Interviewer: The target is a phage protein with this sequence: MKHKLLKIANDLNTLIIYSKENVECSFETGVCEDEVILFFHHYSDEYNTEVKNILFAEYHTSEALHDKFELAKKVIKGECLIDE

The starting design is an 83-residue minibinder: RKVYRLASFFFPLKGESEGFVLAFSVYLNENGEVIVNIVEFSPGGRGFDKRELFEAFLRRMSRKLSPELVEEVFRKVLEKILQ

Here is the predicted structure of the unmutated complex.
């Protein structure tokens, strides 16, 4: 599972760094009690909270991680909002 | 508009609260308002011990947030997870 999270983190960071879109986001990697956790943050005035985030964790199913990953990619490309 | 990320928290509680997960991030906006986004919450199969959660909150959040912010974040998190 950790290798899948590593690939997600690397792929998303690559997209963020090389994005030509003016999308404000950040990515946070952490370890808590030997579990890898990732937070993706997206900042937008379109959110009532001005920010939304996505969690990737080792206990998530592969299907859930894939869906979250695809959503994060779309957000980085400026194509949608989180939870929309 | 500027929003600043202050900290992110992940709480697995071991033992009797098996299956408990609480993950959230804390931000501050231009108006000085504290924003708490809970990204995952599961009370676990048998629920969770509120005293144990409170003690874990104080220990973990006090390392990253000022005392004033800890109190406000705790209140906001409780309001959201007790709904």

How does it sit?

Designer: Structures and outcomes here are all computer predictions, with nothing measured in a lab. Three binder strands lie across the target's sheet. At one end, binder V3 and Y27 rest against target Y43 and V51. At the other, binder F10, V21 and E40 gather around target Y59. Each step makes substitutions in the best binder so far, the reference.

Interviewer: Are S to G at position 8 and F to H at position 10 favourable for binding?

Designer: Unfavourable, by prediction. Binder S8 hydrogen-bonds to target E28, and binder F10 covers target C32, I37 and Y59. The variant cannot be placed reliably, but losing a hydroxyl and making a hydrophobic contact more polar could both hurt.

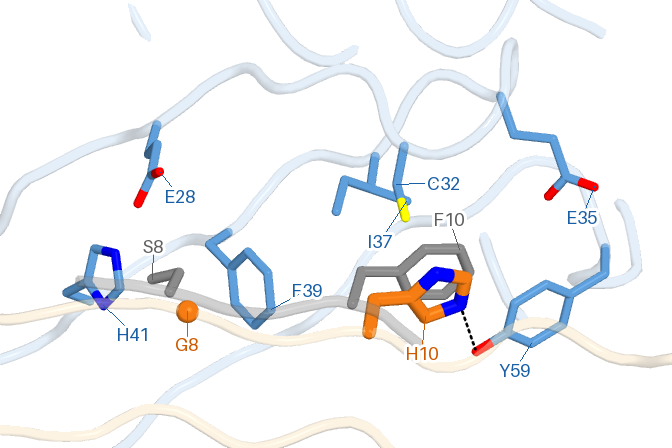
S to G at position 8 and F to H at position 10, old side chains gray and new orange, with target E28, I37 and Y59 in blue. Only one of the repeated predictions is pictured each time, with dashes for its possible hydrogen bonds; the text goes by what most predictions agree on, which may be fewer bonds.

Interviewer: Is the binder improved by N to E at position 37 and E to L at position 40?

Designer: It appears not; predicted binding worsens greatly. Binder N37 hydrogen-bonds to the backbone of target V51, and binder E40 to target Y59 and H60. The new pose is uncertain, but leucine's side chain cannot form such bonds.

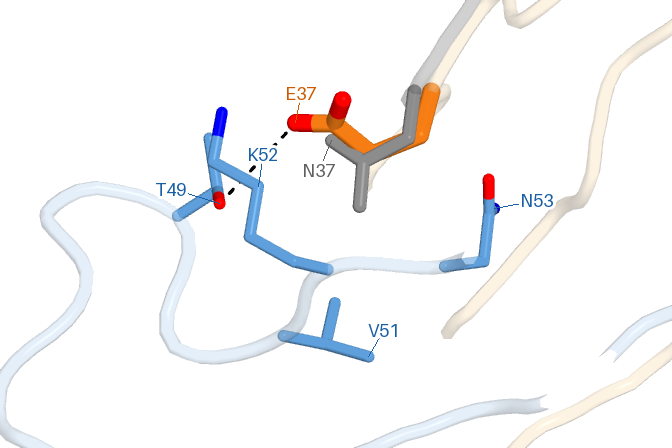
N to E at position 37, beside target V51 and N53.

Interviewer: Do K to L at position 14 and V to T at position 39 make a tighter or looser binder?

Designer: Looser, as modelled. Position 14 has no lasting contact either way. Binder V39 touches target N53 and L55, whereas threonine keeps only N53, perhaps because its hydroxyl suits leucine poorly.

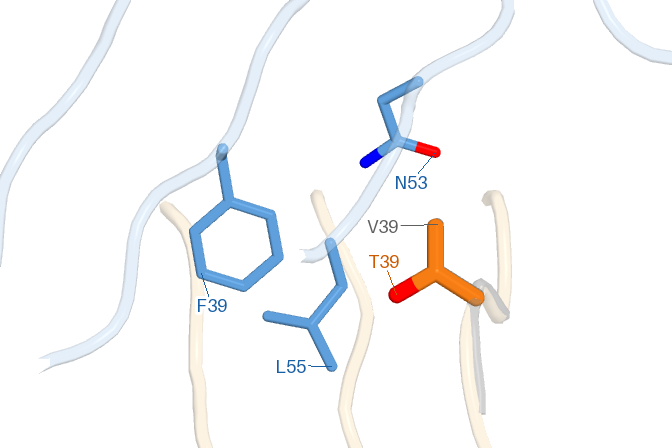
V to T at position 39, beside target N53 and L55.

Interviewer: Do P to S at position 12, I to V at position 35 and E to L at position 40 represent an improvement?

Designer: No, a large predicted regression, with no dependable pose. Binder P12 rests on target C32 and binder I35 on target T49. Trimming both may compound the loss of the glutamate's hydrogen bonds.

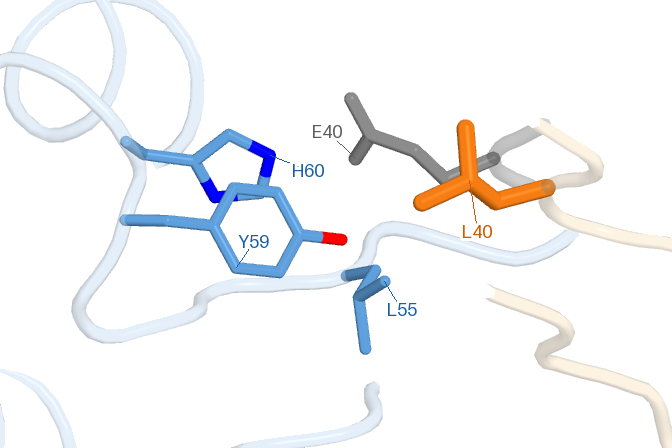
E to L at position 40, beside target L55, Y59 and H60.

Interviewer: What happens to binding with R to K at position 5, F to M at position 10 and E to P at position 40?

Designer: It is predicted to fall sharply. Binder R5's salt bridge to target E28 and binder F10's packing are both at stake, while proline removes the carboxylate at 40 and may distort that strand. The new contacts are unresolved.

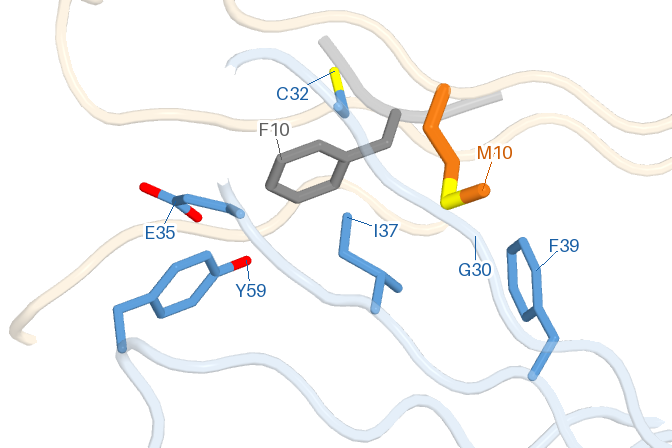
F to M at position 10, beside target C32, I37 and Y59.

Interviewer: Are R to Y at position 1 and A to V at position 23 favourable or unfavourable?

Designer: Unfavourable in the prediction. Binder R1 forms salt bridges with target D45 and E50, while tyrosine only grazes target E24. Valine keeps the contact with target F39 and adds L55, so the lost charge may outweigh the extra packing.

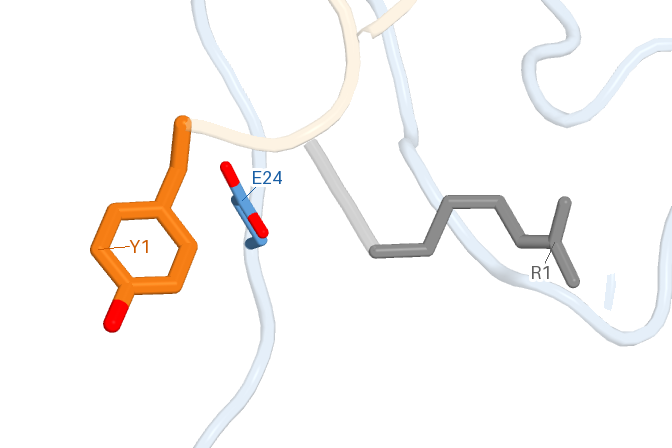
R to Y at position 1, near target E24, with the old binder overlaid on the new pose.

Interviewer: Is the binder improved by F to Y at position 10, P to E at position 12, F to Y at position 24 and E to L at position 40?

Designer: It appears not; computed binding is far worse, and the placement unclear. Binder F24 only brushes target F39. Likelier causes are the lost bonds at 40, a hydroxyl in a hydrophobic patch, or a new acid near target E33 and E35.

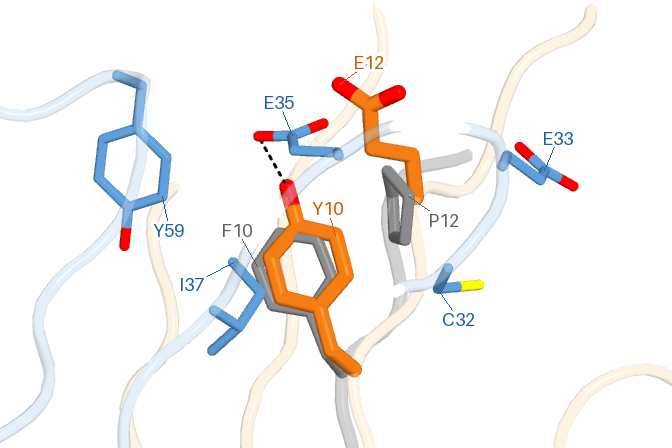
F to Y at position 10 and P to E at position 12, beside target C32, E35 and Y59.

Interviewer: Is binding tighter or looser with K to R at position 14, F to K at position 24 and E to Q at position 40?

Designer: Much looser, by prediction. Binder K14 and F24 contribute little contact, though lysine at 24 might unsettle the binder's fold. Glutamine can still hydrogen-bond but lacks the charge. Without a trustworthy pose, the cause stays open.

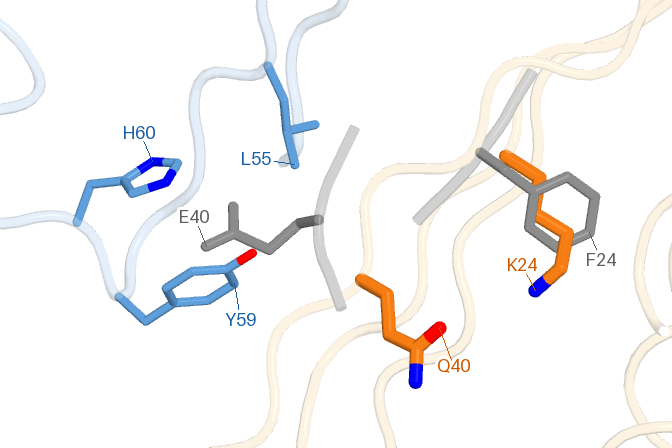
E to Q at position 40 and F to K at position 24, with target Y59 and H60.

Interviewer: Are S to F at position 8 and F to K at position 10 an improvement?

Designer: No, a predicted regression. Binder F8 reaches target I37 and L55 but gives up the bond to E28, and binder K10 touches only target Y59. The pose shifts, and binder R5 stops packing against target E28 and H41. The relocated ring seems a poor replacement.

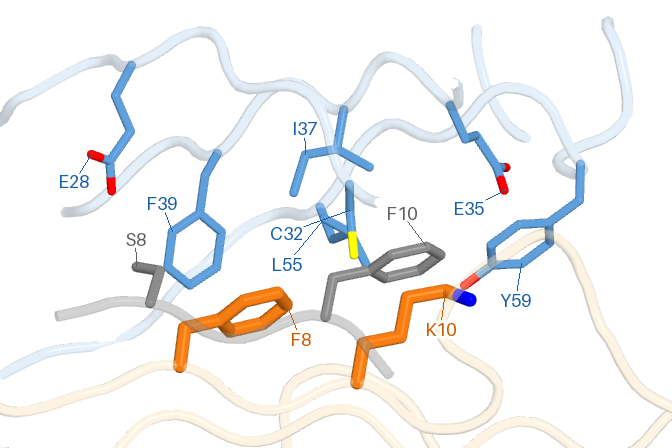
S to F at position 8 and F to K at position 10, beside target I37, L55 and Y59.

Interviewer: What happens with F to L at position 24, S to P at position 25, N to Q at position 37 and E to H at position 40?

Designer: Binding is expected to go down. Proline removes binder S25's hydrogen bond to target N53 and fits strands poorly, while two other hydrogen-bonding side chains change shape. Any could matter, as no clear pose emerges.

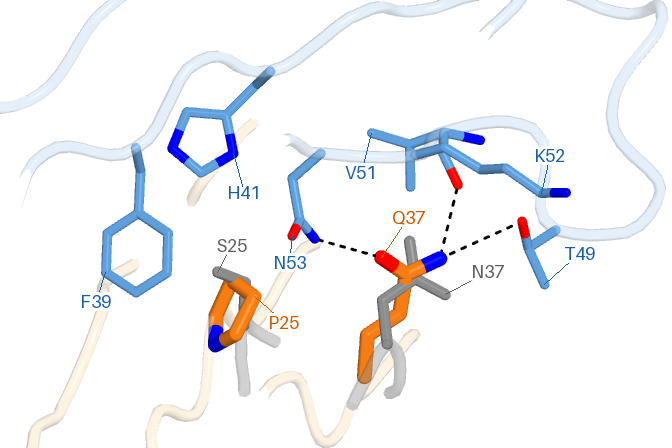
N to Q at position 37 and S to P at position 25, beside target V51 and N53.

Interviewer: Are R to A at position 1 and S to D at position 25 favourable?

Designer: Strongly unfavourable, as computed. Alanine cannot pair with target D45 and E50, and aspartate adds negative charge facing an already acidic surface. Repulsion is plausible, though the new arrangement is uncertain.

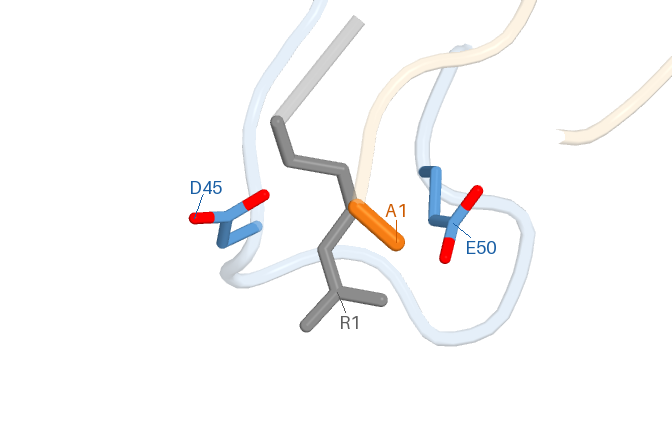
R to A at position 1, beside target D45 and E50.

Interviewer: Is the binder improved by R to Y at position 1, V to F at position 3, N to K at position 37 and E to I at position 40?

Designer: It appears not; predicted binding drops steeply, with no settled pose. Three polar contact points change at once, and phenylalanine may crowd the place where binder V3 meets target Y43, E50 and V51.

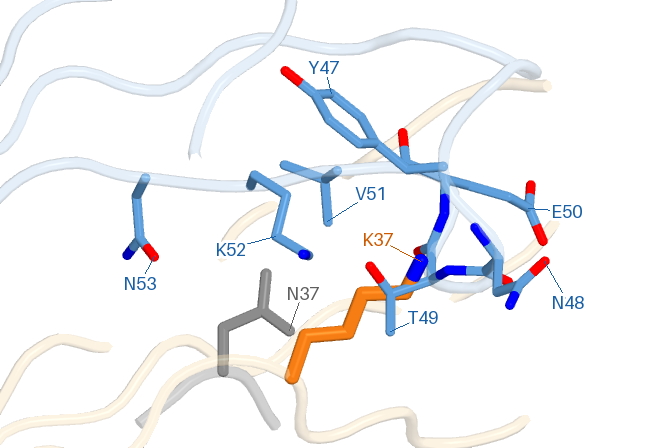
N to K at position 37, near target V51 and N53, with the variant overlaid on the earlier pose.

Interviewer: Is it tighter or looser with Y to F at position 27, N to D at position 29 and N to G at position 37?

Designer: Looser, in the prediction. Binder Y27 loses the hydroxyl that bonds to target H41 and N53. Aspartate may repel target E50, binder N29's partner, and glycine may loosen its strand. The new contacts are too uncertain to say.

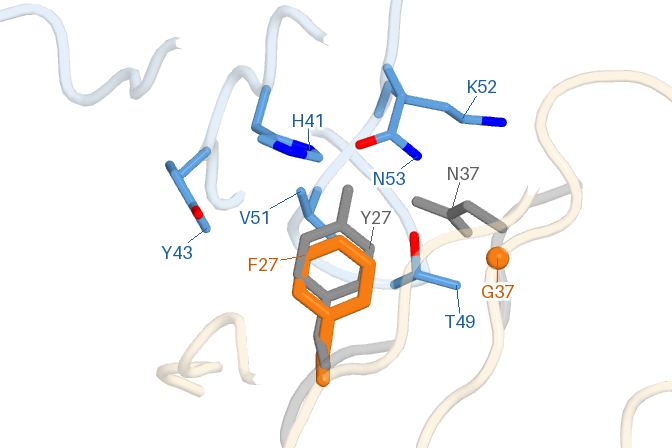
Y to F at position 27 and N to G at position 37, beside target H41, V51 and N53.

Interviewer: Do R to A at position 1, F to I at position 10 and A to V at position 23 represent an improvement?

Designer: No, a large computed regression. The arginine's salt bridges go, and the branched replacements may fit poorly against target I37 and F39, although no reliable pose shows this.

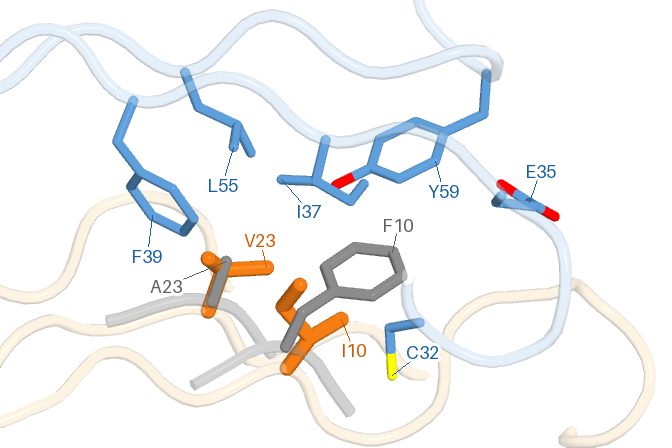
F to I at position 10 and A to V at position 23, beside target I37, F39 and Y59.

Interviewer: What happens with V to I at position 21, F to L at position 24 and N to H at position 29?

Designer: Predicted binding goes up, and this becomes the reference. Binder I21 still meets target Y59, perhaps more fully, and binder L24 still skims target F39. Histidine gives up the bond to target E50. Elsewhere, binder R1 trades target D45 for Y43, and binder K2 and A23 gain contacts with target E50 and L55, respectively. No single substitution can take the credit.

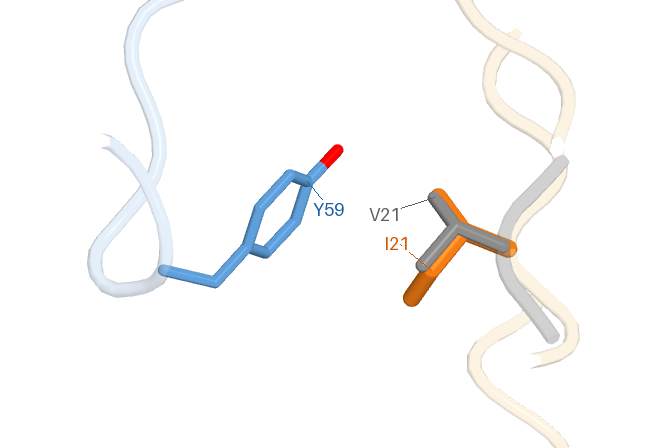
V to I at position 21, beside target Y59.

Interviewer: Are R to S at position 1, F to M at position 10 and V to I at position 39 favourable or unfavourable?

Designer: Neither; the prediction looks neutral, so the reference stays. Binder R1 by now forms a salt bridge with target E24, and serine's hydrogen bonds there may compensate. Methionine keeps target I37 and Y59 but loses C32; isoleucine keeps target F39 and N53 but loses L55.

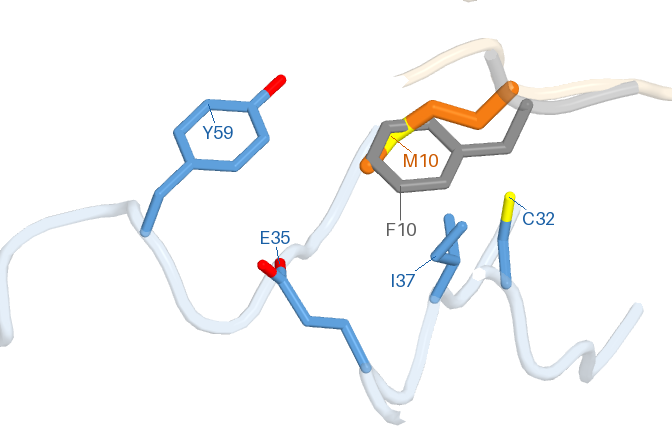
F to M at position 10, with target C32, I37 and Y59.

Interviewer: Is the binder improved by E to N at position 33 and V to I at position 39?

Designer: It appears so in the prediction, and both carry forward. Binder I39 touches target F39, N53 and L55, as valine does, but may fill the space better. Position 33 has no steady contact either way, though removing an acid could ease repulsion from target E50, its neighbour in the starting design.

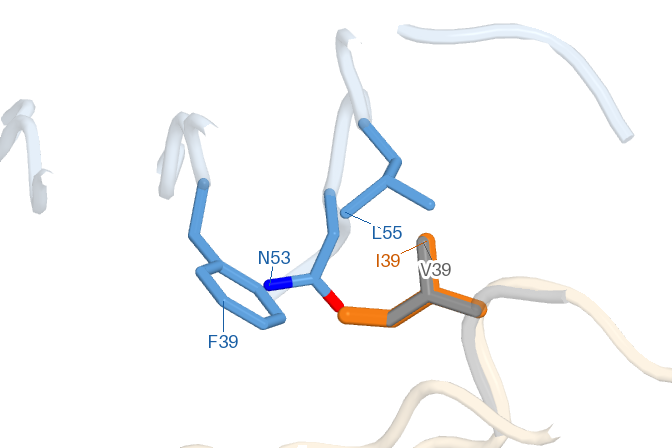
V to I at position 39, beside target F39, N53 and L55.

Interviewer: Is it tighter or looser with R to P at position 5, F to M at position 10, P to K at position 12 and S to A at position 25?

Designer: Tighter, as modelled, making this the reference. Binder K12 exchanges proline's contact with target C32 for packing against E33 and a salt bridge to E35. Methionine retains target C32, I37 and Y59, and position 25 stays marginal. The new charge pair may help offset losing binder R5's bridge to target E28, but the effects cannot be separated.

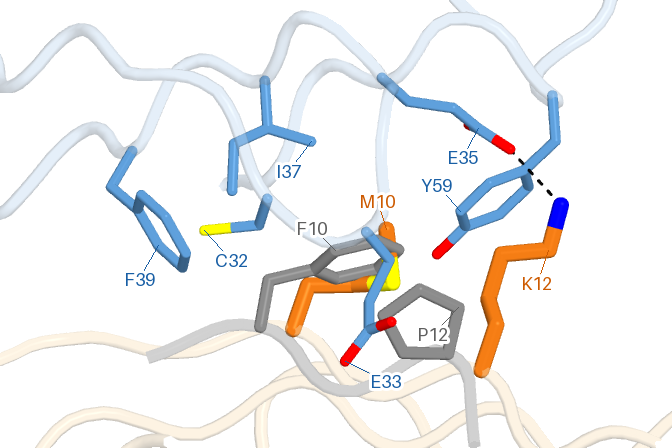
F to M at position 10 and P to K at position 12, beside target E33, E35 and I37.

Interviewer: Are V to I at position 3, F to Y at position 11, E to Q at position 40 and R to H at position 60 an improvement?

Designer: No, a large predicted regression. Glutamine keeps the hydrogen bonds to target Y59 and H60 but loses the reference's salt bridge to target K68. Binder R60's bridge to target E33 also goes, isoleucine loses target V51, and position 11 hardly participates. That suggests the charge pairs matter.

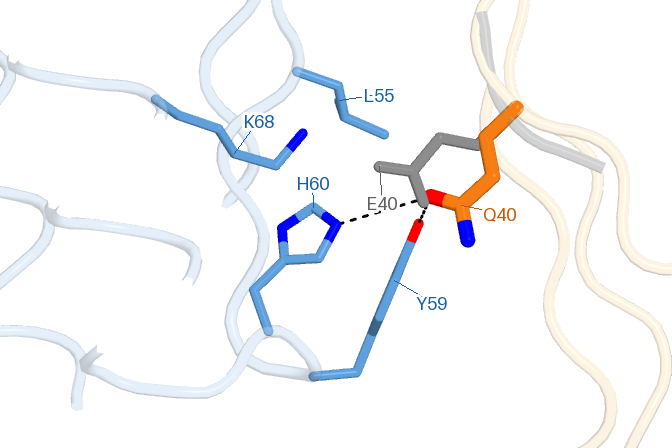
E to Q at position 40, beside target Y59, H60 and K68.

Interviewer: Which design comes out best?

Designer: The reference with binder P5, M10, K12, I21, L24, A25, H29, N33 and I39. Its interface is confidently modelled, and it is predicted to bind far better than the start: RKVYPLASFMFKLKGESEGFILALAVYLHENGNVIVNIIEFSPGGRGFDKRELFEAFLRRMSRKLSPELVEEVFRKVLEKILQ

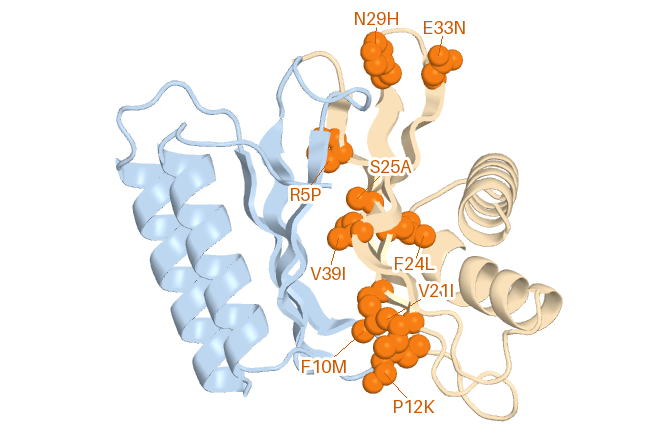
The final complex, target pale blue and binder pale orange, with side chains changed from the start as orange spheres.

Interviewer: What does this target want from a binder?

Designer: The predictions favour hydrophobic packing ringed by complementary charges. For packing, binder V3 meets target Y43 and V51, binder M10 and I21 meet target Y59, and binder I39 meets target F39 and L55. Positive binder R1, K12 and R60 pair with target E24, E35 and E33, respectively. Binder S8 and Y27 supply hydrogen-bonding hydroxyls and N37 an amide, while binder E40 offers a carboxylate to target Y59, H60 and K68.

Every variant replacing binder S8, N37 or E40 fares worse, as do those with more polar residues at 10 or 39, or new acids facing the target. Those are the changes the predictions discourage, with the caution that each comes alongside other substitutions.